The site on this molybdate transport system regulatory protein from Seleniivibrio poses a problem of mixed chemistry. Its hydrophobic side chains lie among lysines, glutamates and exposed backbone, so a binder has to cover nonpolar surface without stranding the polar groups beside it.

Target sequence: MNVLEAKILHYRTSGQIIICELDTFGENATAVLLDSPSELKYIFEGNTVNMLFKETEVIIATGEIGQLSLNNRFPARITAMEKGEIFTSLALDFGTGIESVITTKSVERLGLAVGTEVTALIKANEIAIGRRD

Starting binder sequence: GDQPRYARLFLEIFARFSPRDKGIFVKATYLAAFPPRAAREFFRDVERAAGGDSDRAARFVAERYPGVFASPRAQRLLLAVEDELQ

A model of the two together, with the target as the first chain:
């Protein structure tokens, strides 16, 4: 599980949907949440929270990226790789460390190696918010 | 449902992996089953029970949390991995 410190810049609601804009290590991020009483207590502008997202939901792109519906784009560098038969775990750095787990066939198809510059892509609805304390 | 069938398939696939791949496979399986907050809680339970031992982690997942194998995403992952290993 990736756990990143982030600051809530602002938020808005639409029915039961909460849309948060955050700053995490100098990058803008968006999280889309369902309304819940426990989460509302710590969703406010200026609060520092955790962003939570699964390693398996971190998409890797190389080269130029066109227009995408994905909200979160983190330019990063691969710092470590643990290549298995089917799955590969990637360590990425964009000012902080995150992990991605993708198929080894994808690693090979994209020509990924330690030192490769990539874009990490995460859907806004795959990010959860948690309190830090 | 088919939870016991998929729990058995999970353990059969797990046994075929090298030690290097076993931990990644166990994690990929339960991450497929849960949204992020629940996956983080489940991960802490696995680490507490297994202490970093992938054999104990796999047993814990198969025996203590059979609800993982009710997940269509986890089932599709297991079937896809089975096909890849053939």
């Amino acid at each position: 599980m990736n756990v990143l410190e982030a600051k809530i810049l602002h938020y808005r609601t639409s029915g039961q949907i909460i849309i948060c804009e955050l700053d995490t290590f100098g990058e803008n991020a968006t999280a889309v949440l369902l309304d819940s009483p426990s989460e509302l207590k710590y969703i406010f502008e200026g609060n520092t929270v955790n962003m939570l997202f699964k390693e398996t939901e971190v998409i890797i792109a190389t080269g130029e990226i066109g227009q995408l519906s994905l909200n979160n784009r983190f330019p990063a560098r691969i710092t470590a790789m643990e290549k298995g038969e089917i799955f590969t775990s990637l360590a990425l750095d964009f000012g902080t460390g995150i992990e991605s787990v993708i198929t080894t066939k994808s690693v090979e198809r994209l020509g990924l190696a330690v030192g490769t510059e990539v874009t990490a892509l995460i859907k806004a609805n795959e990010i959860a918010i948690g309190r830090r304390d | 449902g088919d939870q016991p069938r998929y729990a058995r398939l999970f353990l059969e696939i797990f046994a075929r992996f090298s030690p290097r791949d076993k931990g990644i496979f166990v994690k990929a399986t339960y991450l497929a089953a849960f949204p992020p907050r629940a996956a983080r809680e489940f991960f802490r339970d696995v680490e507490r029970a297994a202490g970093g031992d992938s054999d104990r982690a796999a047993r814990f997942v198969a025996e203590r949390y059979p609800g993982v194998f009710a997940s269509p995403r986890a089932q599709r992952l297991l079937l896809a991995v089975e096909d890849e290993l053939q």

All structures and binding outcomes here come from computational prediction, not from measurement.

At the start, binder helices 2 and 6 meet the target stretch from Lys83 to Phe87, while helix 3 lies against target Met1, Val3, Leu52 and Lys54. Each trial mutates the baseline, meaning the best design so far.

## Trial 1: position 43

The Phe43 to Asp variant shows improved predicted binding. On binder helix 3, the phenylalanine has no lasting target contact, and the aspartate only grazes target Met1. Binder Lys27 also loses a salt bridge to target Glu99, and binder Pro36 leaves target Met1 and Leu52. These contacts do not explain the gain. Asp43 enters the baseline.

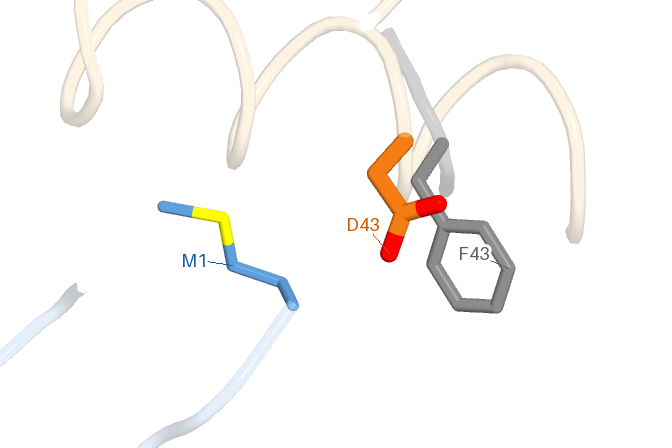
Binder Phe43 to Asp near target Met1, with the old side chain gray, the new one orange and the target blue. Dashes in these pictures mark polar contacts in a single prediction; the text goes by what most predictions agree on, which may be fewer bonds.

## Trial 2: position 21

Asp21 to Leu is predicted to leave the binder holding the target far less tightly. The aspartate, on helix 2, rests against target Gly84 and Glu85 and hydrogen bonds to the Glu85 backbone. Leucine removes a like-charge pairing with Glu85, but its side chain cannot hydrogen bond, which may be why no reliable complex emerges. Asp21 stays.

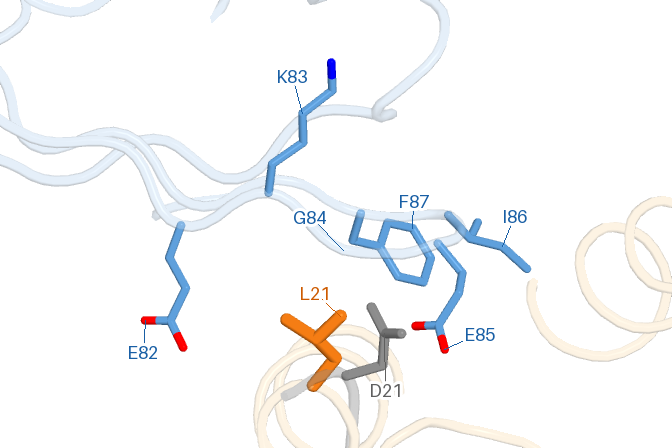
Binder Asp21 to Leu beside target Glu82 through Phe87.

## Trial 3: position 37

Modelling Arg37 to Glu suggests poorer binding. From helix 3, the arginine forms a salt bridge with target Glu39 and a hydrogen bond to the backbone of target Ile129. Glutamate loses both, though it touches target Ala128. Turning attraction to Glu39 into repulsion likely contributes, and the baseline is unchanged.

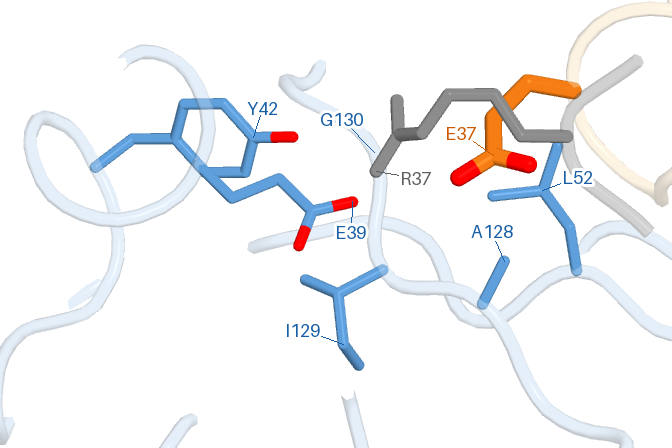
Binder Arg37 to Glu near target Glu39, Ala128 and Ile129.

## Trial 4: position 39

Ala39 to Trp, placed in the baseline, seems strongly unfavorable to predicted binding. This helix 3 alanine just brushes target Met1 and Lys54, and with tryptophan the binder cannot be placed with confidence. There may be too little room for an indole ring. Ala39 is retained.

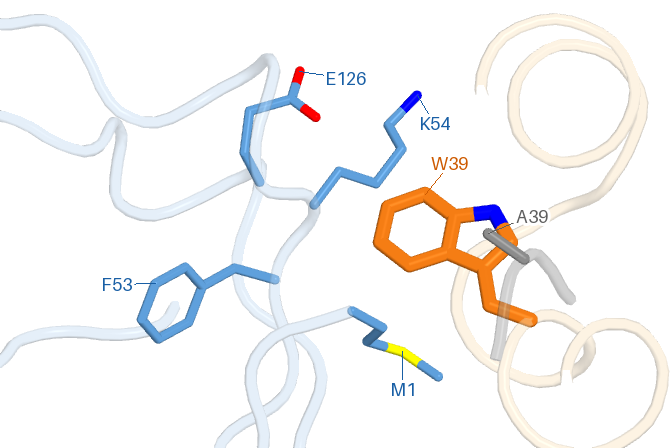
Binder Ala39 to Trp near target Met1, Phe53, Lys54 and Glu126.

## Trial 5: positions 21, 35 and 81

Versus the baseline, the variant with Asp21 to Met, Pro35 to Met and Val81 to Ala is predicted to be much the weaker binder. The mutations remove the carboxylate beside target Glu85, a rigid loop residue skimming target Lys54, and helix 6 bulk against target Phe87. No dependable binding mode remains. Trial 2 makes position 21 a suspect, but the effects cannot be separated, and none is kept.

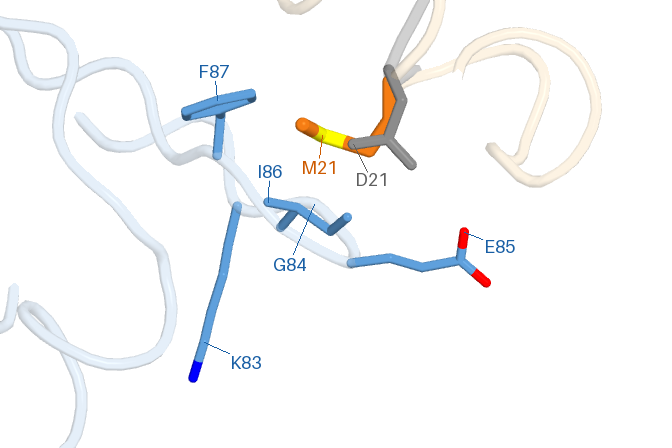
Binder Asp21 to Met beside target Lys83 through Phe87.

## Trial 6: position 21

Asp21 to Ile is a large loss for computed binding. As with leucine, the binder finds no well-defined position on the target. Two differently shaped hydrocarbons fare alike, suggesting that the target loop at Glu85 needs a polar partner. The baseline stands.

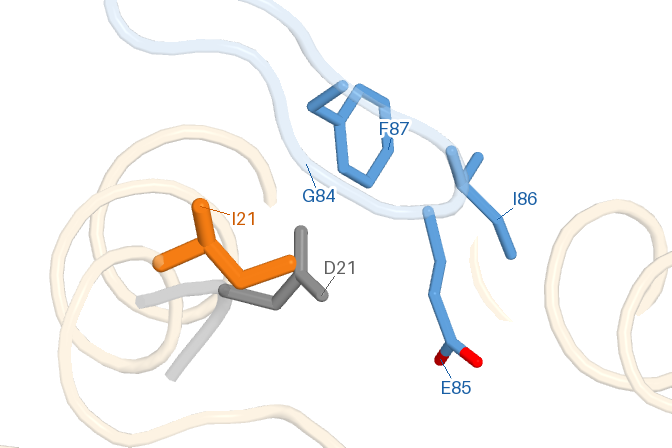
Binder Asp21 to Ile beside target Gly84 through Phe87.

## Trial 7: position 84

The Glu84 to Ile variant shows essentially unchanged predicted binding. This helix 6 position keeps its contact with target Ile86 but gives up a salt bridge to target Lys105. Binder Asp21 gains hydrogen bonds to the backbone of target Ile86 and Phe87, binder Ile24 reaches target Val101, and binder Val81 leaves Phe87. Gains and losses may cancel. Glu84 stays.

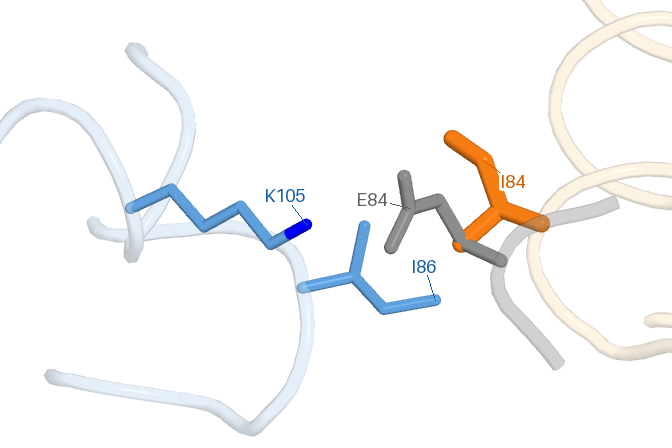
Binder Glu84 to Ile near target Ile86 and Lys105.

## Trial 8: positions 21, 36 and 43

Together, Asp21 to Arg, Pro36 to His and Asp43 to Met are expected to leave the binder attached far less tightly. In the baseline, Asp21 bonds to the target Glu85 backbone, Pro36 leans on target Lys54, and Asp43 lightly touches target Met1. The variant's placement is too uncertain to read new contacts. Losing Asp21 could suffice, though no mutation is isolated. All are dropped.

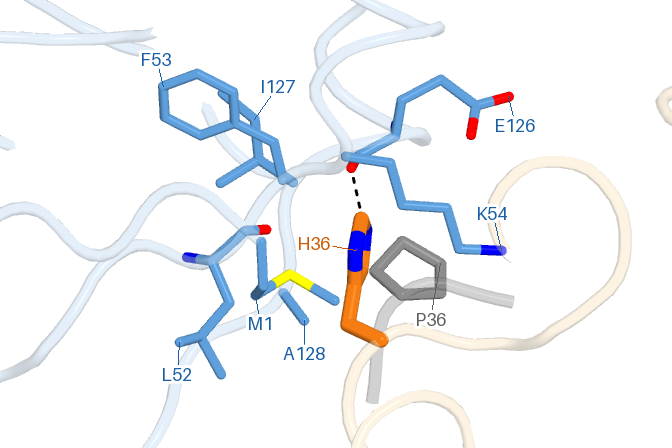
Binder Pro36 to His near target Met1, Leu52, Lys54 and Ala128.

## Trial 9: position 77

Modelling Leu77 to Phe suggests better binding. On helix 6, leucine hardly reaches target Phe87, whereas the larger aromatic ring settles against it. The shifts of trial 7 recur: binder Asp21 bonds to more of the target backbone, binder Ile24 meets target Val101, and binder Val81 leaves Phe87. Those shifts brought no net gain there, so the ring contact is a plausible cause. Phe77 is carried forward.

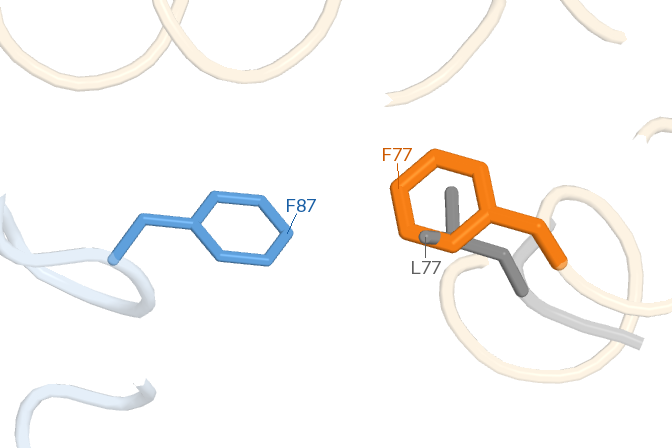
Binder Leu77 to Phe beside target Phe87.

## Trial 10: positions 1, 27 and 77

Gly1 to Asp, Lys27 to Arg and Phe77 to Leu, placed together in the baseline, appear unfavorable to modelled binding. Binder position 1 has no stable contact either way, and Arg27 on helix 2 preserves the salt bridge to target Glu55. Leu77 loses target Phe87, and the accompanying shifts of trial 9 reverse. That reversion could account for the result. The baseline is unchanged.

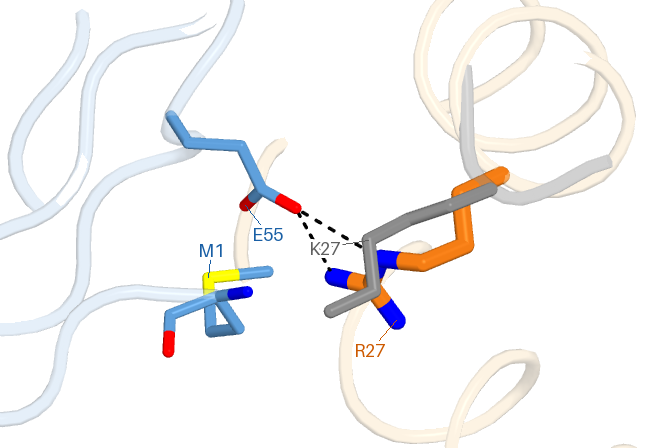
Binder Lys27 to Arg near target Met1 and Glu55.

## Trial 11: position 36

Versus the baseline, the Pro36 to Gln variant is predicted to be a far weaker binder. The proline nestles among target Leu52, Lys54 and Ala128, while glutamine yields no trustworthy bound structure. The compact ring probably both fits this surface and steadies the start of helix 3. Pro36 stays.

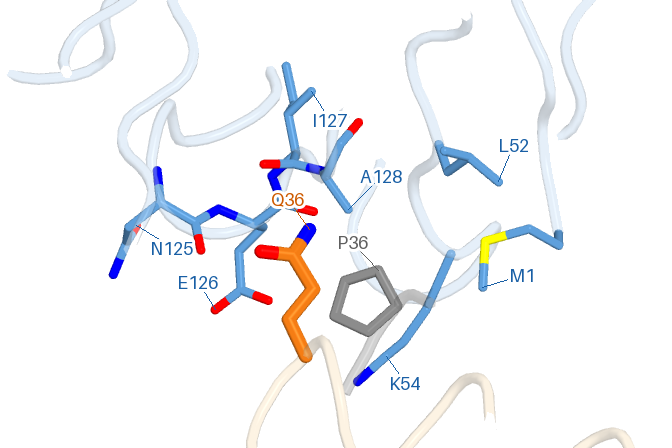
Binder Pro36 to Gln near target Leu52, Lys54 and Ala128.

## Trial 12: position 37

Arg37 to Met is a loss for predicted binding. Methionine lies against target Leu52, Ala128 and Gly130 but forfeits the Glu39 salt bridge and the Ile129 backbone bond. Binder Leu31 also loses contact with target Glu55. Since neutral and acidic replacements both fall short, arginine's polar contacts appear to matter, and it is retained.

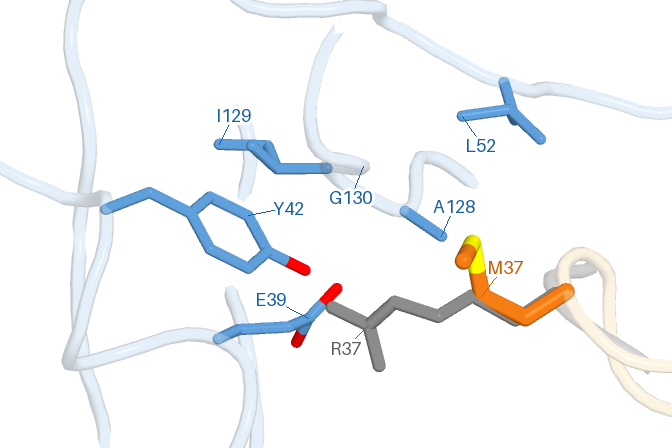
Binder Arg37 to Met near target Glu39, Leu52, Ala128 and Gly130.

## Trial 13: position 34

The Phe34 to Glu variant shows reduced computed binding. This loop residue hydrogen bonds to target Lys54 through its own backbone, and glutamate does the same. Binder Leu31 slips off target Glu55, but the contacts offer no clear explanation. Phe34 stays.

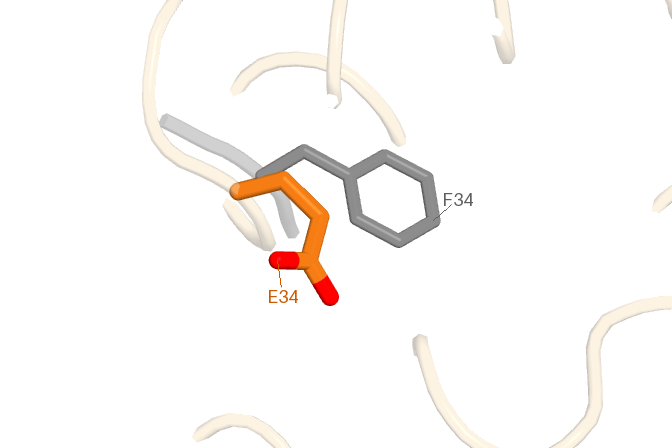
Binder Phe34 to Glu, with no target residue close enough to draw.

## Trial 14: positions 24, 35 and 84

Ile24 to Phe, Pro35 to Gln and Glu84 to Gln are predicted to loosen the binder's hold. On helix 2, Phe24 keeps target Phe87 but trades Val101 for Glu82 and Ser89. Binder position 35 still skims target Lys54, while Gln84 loses the salt bridge to target Lys105 and only grazes Ile86. Binder Asp21 gains packing with Phe87, but binder Leu31 and Leu85 leave target Glu55 and Ile86, respectively. The bulkier ring may shift the fit, though no single cause is established. None is kept.

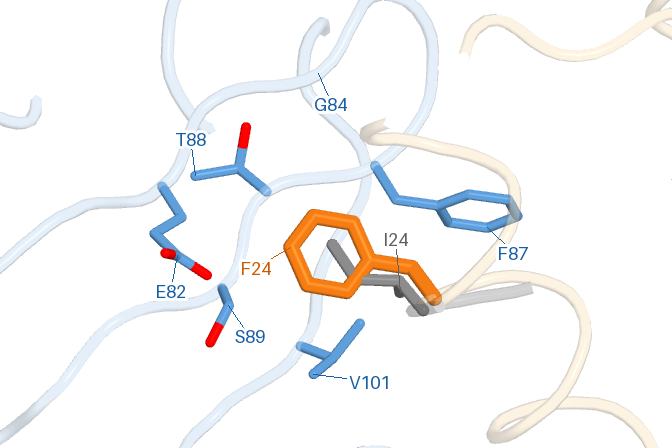
Binder Ile24 to Phe near target Glu82, Phe87, Ser89 and Val101.

## Trial 15: position 21

Modelling Asp21 to Leu in the current baseline suggests much poorer binding. The aspartate now hydrogen bonds to the backbone of target Glu85, Ile86 and Phe87, and leucine again gives no convincing complex. Binder Phe77 apparently cannot compensate for that polar anchor. Asp21 stays.

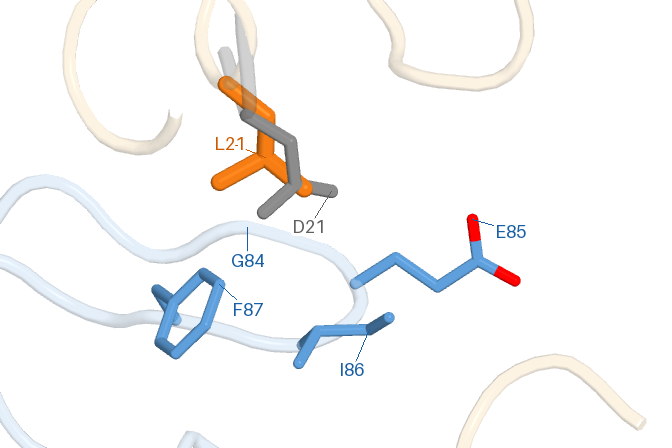
Binder Asp21 to Leu beside target Gly84 through Phe87.

## Trial 16: position 77

Phe77 to Val, placed in the baseline, seems unfavorable to predicted binding. Valine loses the contact with target Phe87, although binder Val81 regains one, and binder Leu31 leaves target Glu55. Like leucine, valine probably lacks the reach and flat face of the ring. Phe77 is retained.

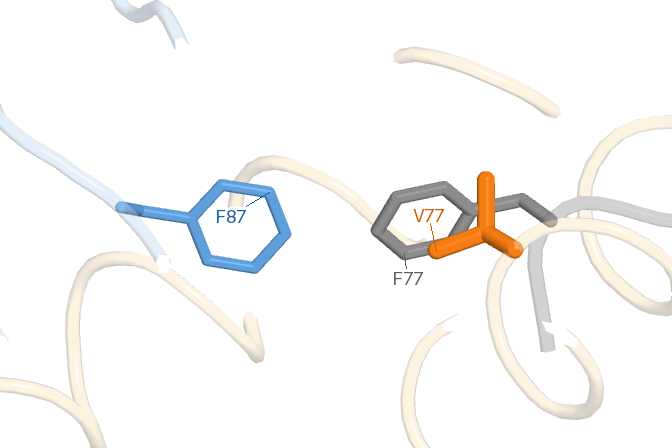
Binder Phe77 to Val beside target Phe87.

## Trial 17: position 20

Versus the baseline, the Arg20 to Val variant is predicted to be the stronger binder. The helix 2 arginine makes only glancing contact with target Lys83 and Gly84. Valine sits against target Glu82 and Gly84, and binder Ile24 picks up target Thr88. A compact side chain may let the helix seat more snugly. Val20 joins the baseline.

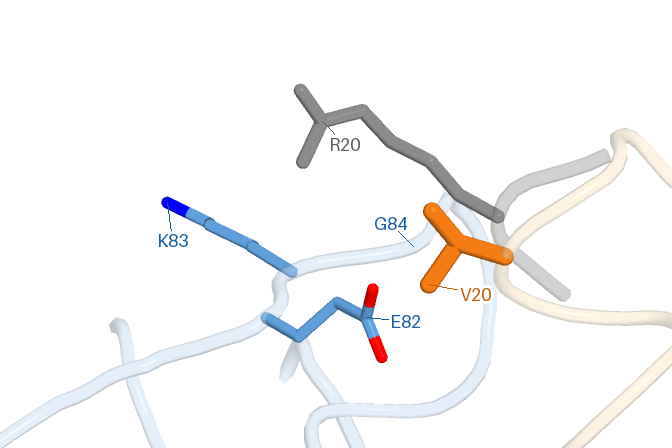
Binder Arg20 to Val near target Glu82, Lys83 and Gly84.

## Trial 18: positions 17, 31 and 40

The combination of Phe17 to Leu, Leu31 to His and Arg40 to Leu is a gain for predicted binding. Loop residue 17 goes from covering target Ile86 and Phe87 to brushing Ile86. His31 on helix 2 keeps its packing and backbone hydrogen bond with target Lys54 and exchanges Glu55 for Met1. Leu40 on helix 3 covers target Met1, Val3 and Leu52 as arginine did, without the charge.

Binder Pro36 now touches target Met1, Asp43 bonds to that residue's backbone, and binder Ser18 meets target Glu85. Binder Ile24 and Lys27 lose packing with target Thr88 and Glu55, respectively. A closer fit around Met1 may explain the gain, but no mutation can be credited alone. All three are kept.

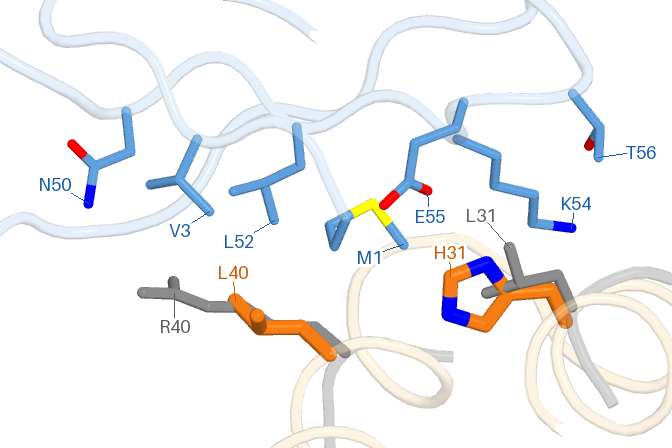
Binder Leu31 to His and Arg40 to Leu near target Met1, Val3, Leu52 and Lys54.

## The best design

The trial 18 variant ranks highest, with a confidently modelled interface and far better predicted binding than the start. It carries Phe17 to Leu, Arg20 to Val, Leu31 to His, Arg40 to Leu, Phe43 to Asp and Leu77 to Phe.

Final binder sequence: GDQPRYARLFLEIFARLSPVDKGIFVKATYHAAFPPRAALEFDRDVERAAGGDSDRAARFVAERYPGVFASPRAQRFLLAVEDELQ

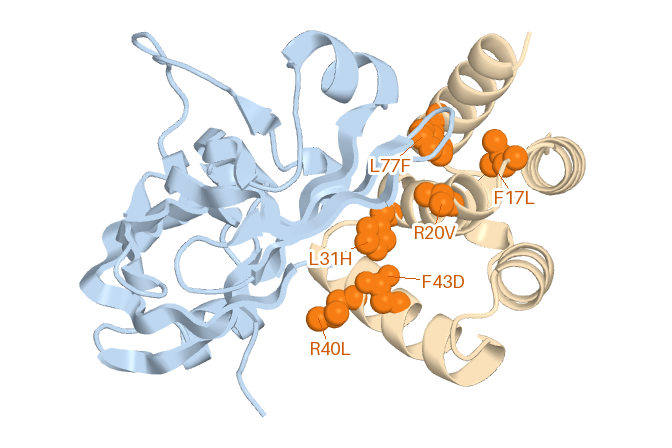
The final complex, with the target pale blue, the binder pale orange and side chains that differ from the start as orange spheres.

## What this target wants

Along target Glu82 to Phe87, the predictions favor a polar anchor surrounded by nonpolar packing. Binder Asp21 supplies hydrogen bonds to the target backbone, despite the nearby charge of Glu85. Around it, the preferred binder has a compact valine at 20 and an aromatic ring at 77, with Ile24, Val81 and Leu85 helping to cover target Phe87 and Ile86.

On helix 3, the predictions favor proline at 36, a small residue at 39, and arginine at 37 facing target Glu39 and the Ile129 backbone. Aspartate is preferred to phenylalanine at 43. Binder His31 and Leu40 around target Met1 are supported only as a set with Leu17. Binder Lys27 pairs with target Glu55, while the salt bridge from binder Glu84 to target Lys105 appears replaceable.

The changes to avoid most, by these predictions, are hydrophobic replacements for binder Asp21, glutamine at 36 and tryptophan at 39. Smaller predicted penalties follow from replacing Arg37, shrinking Phe77 or putting glutamate at 34.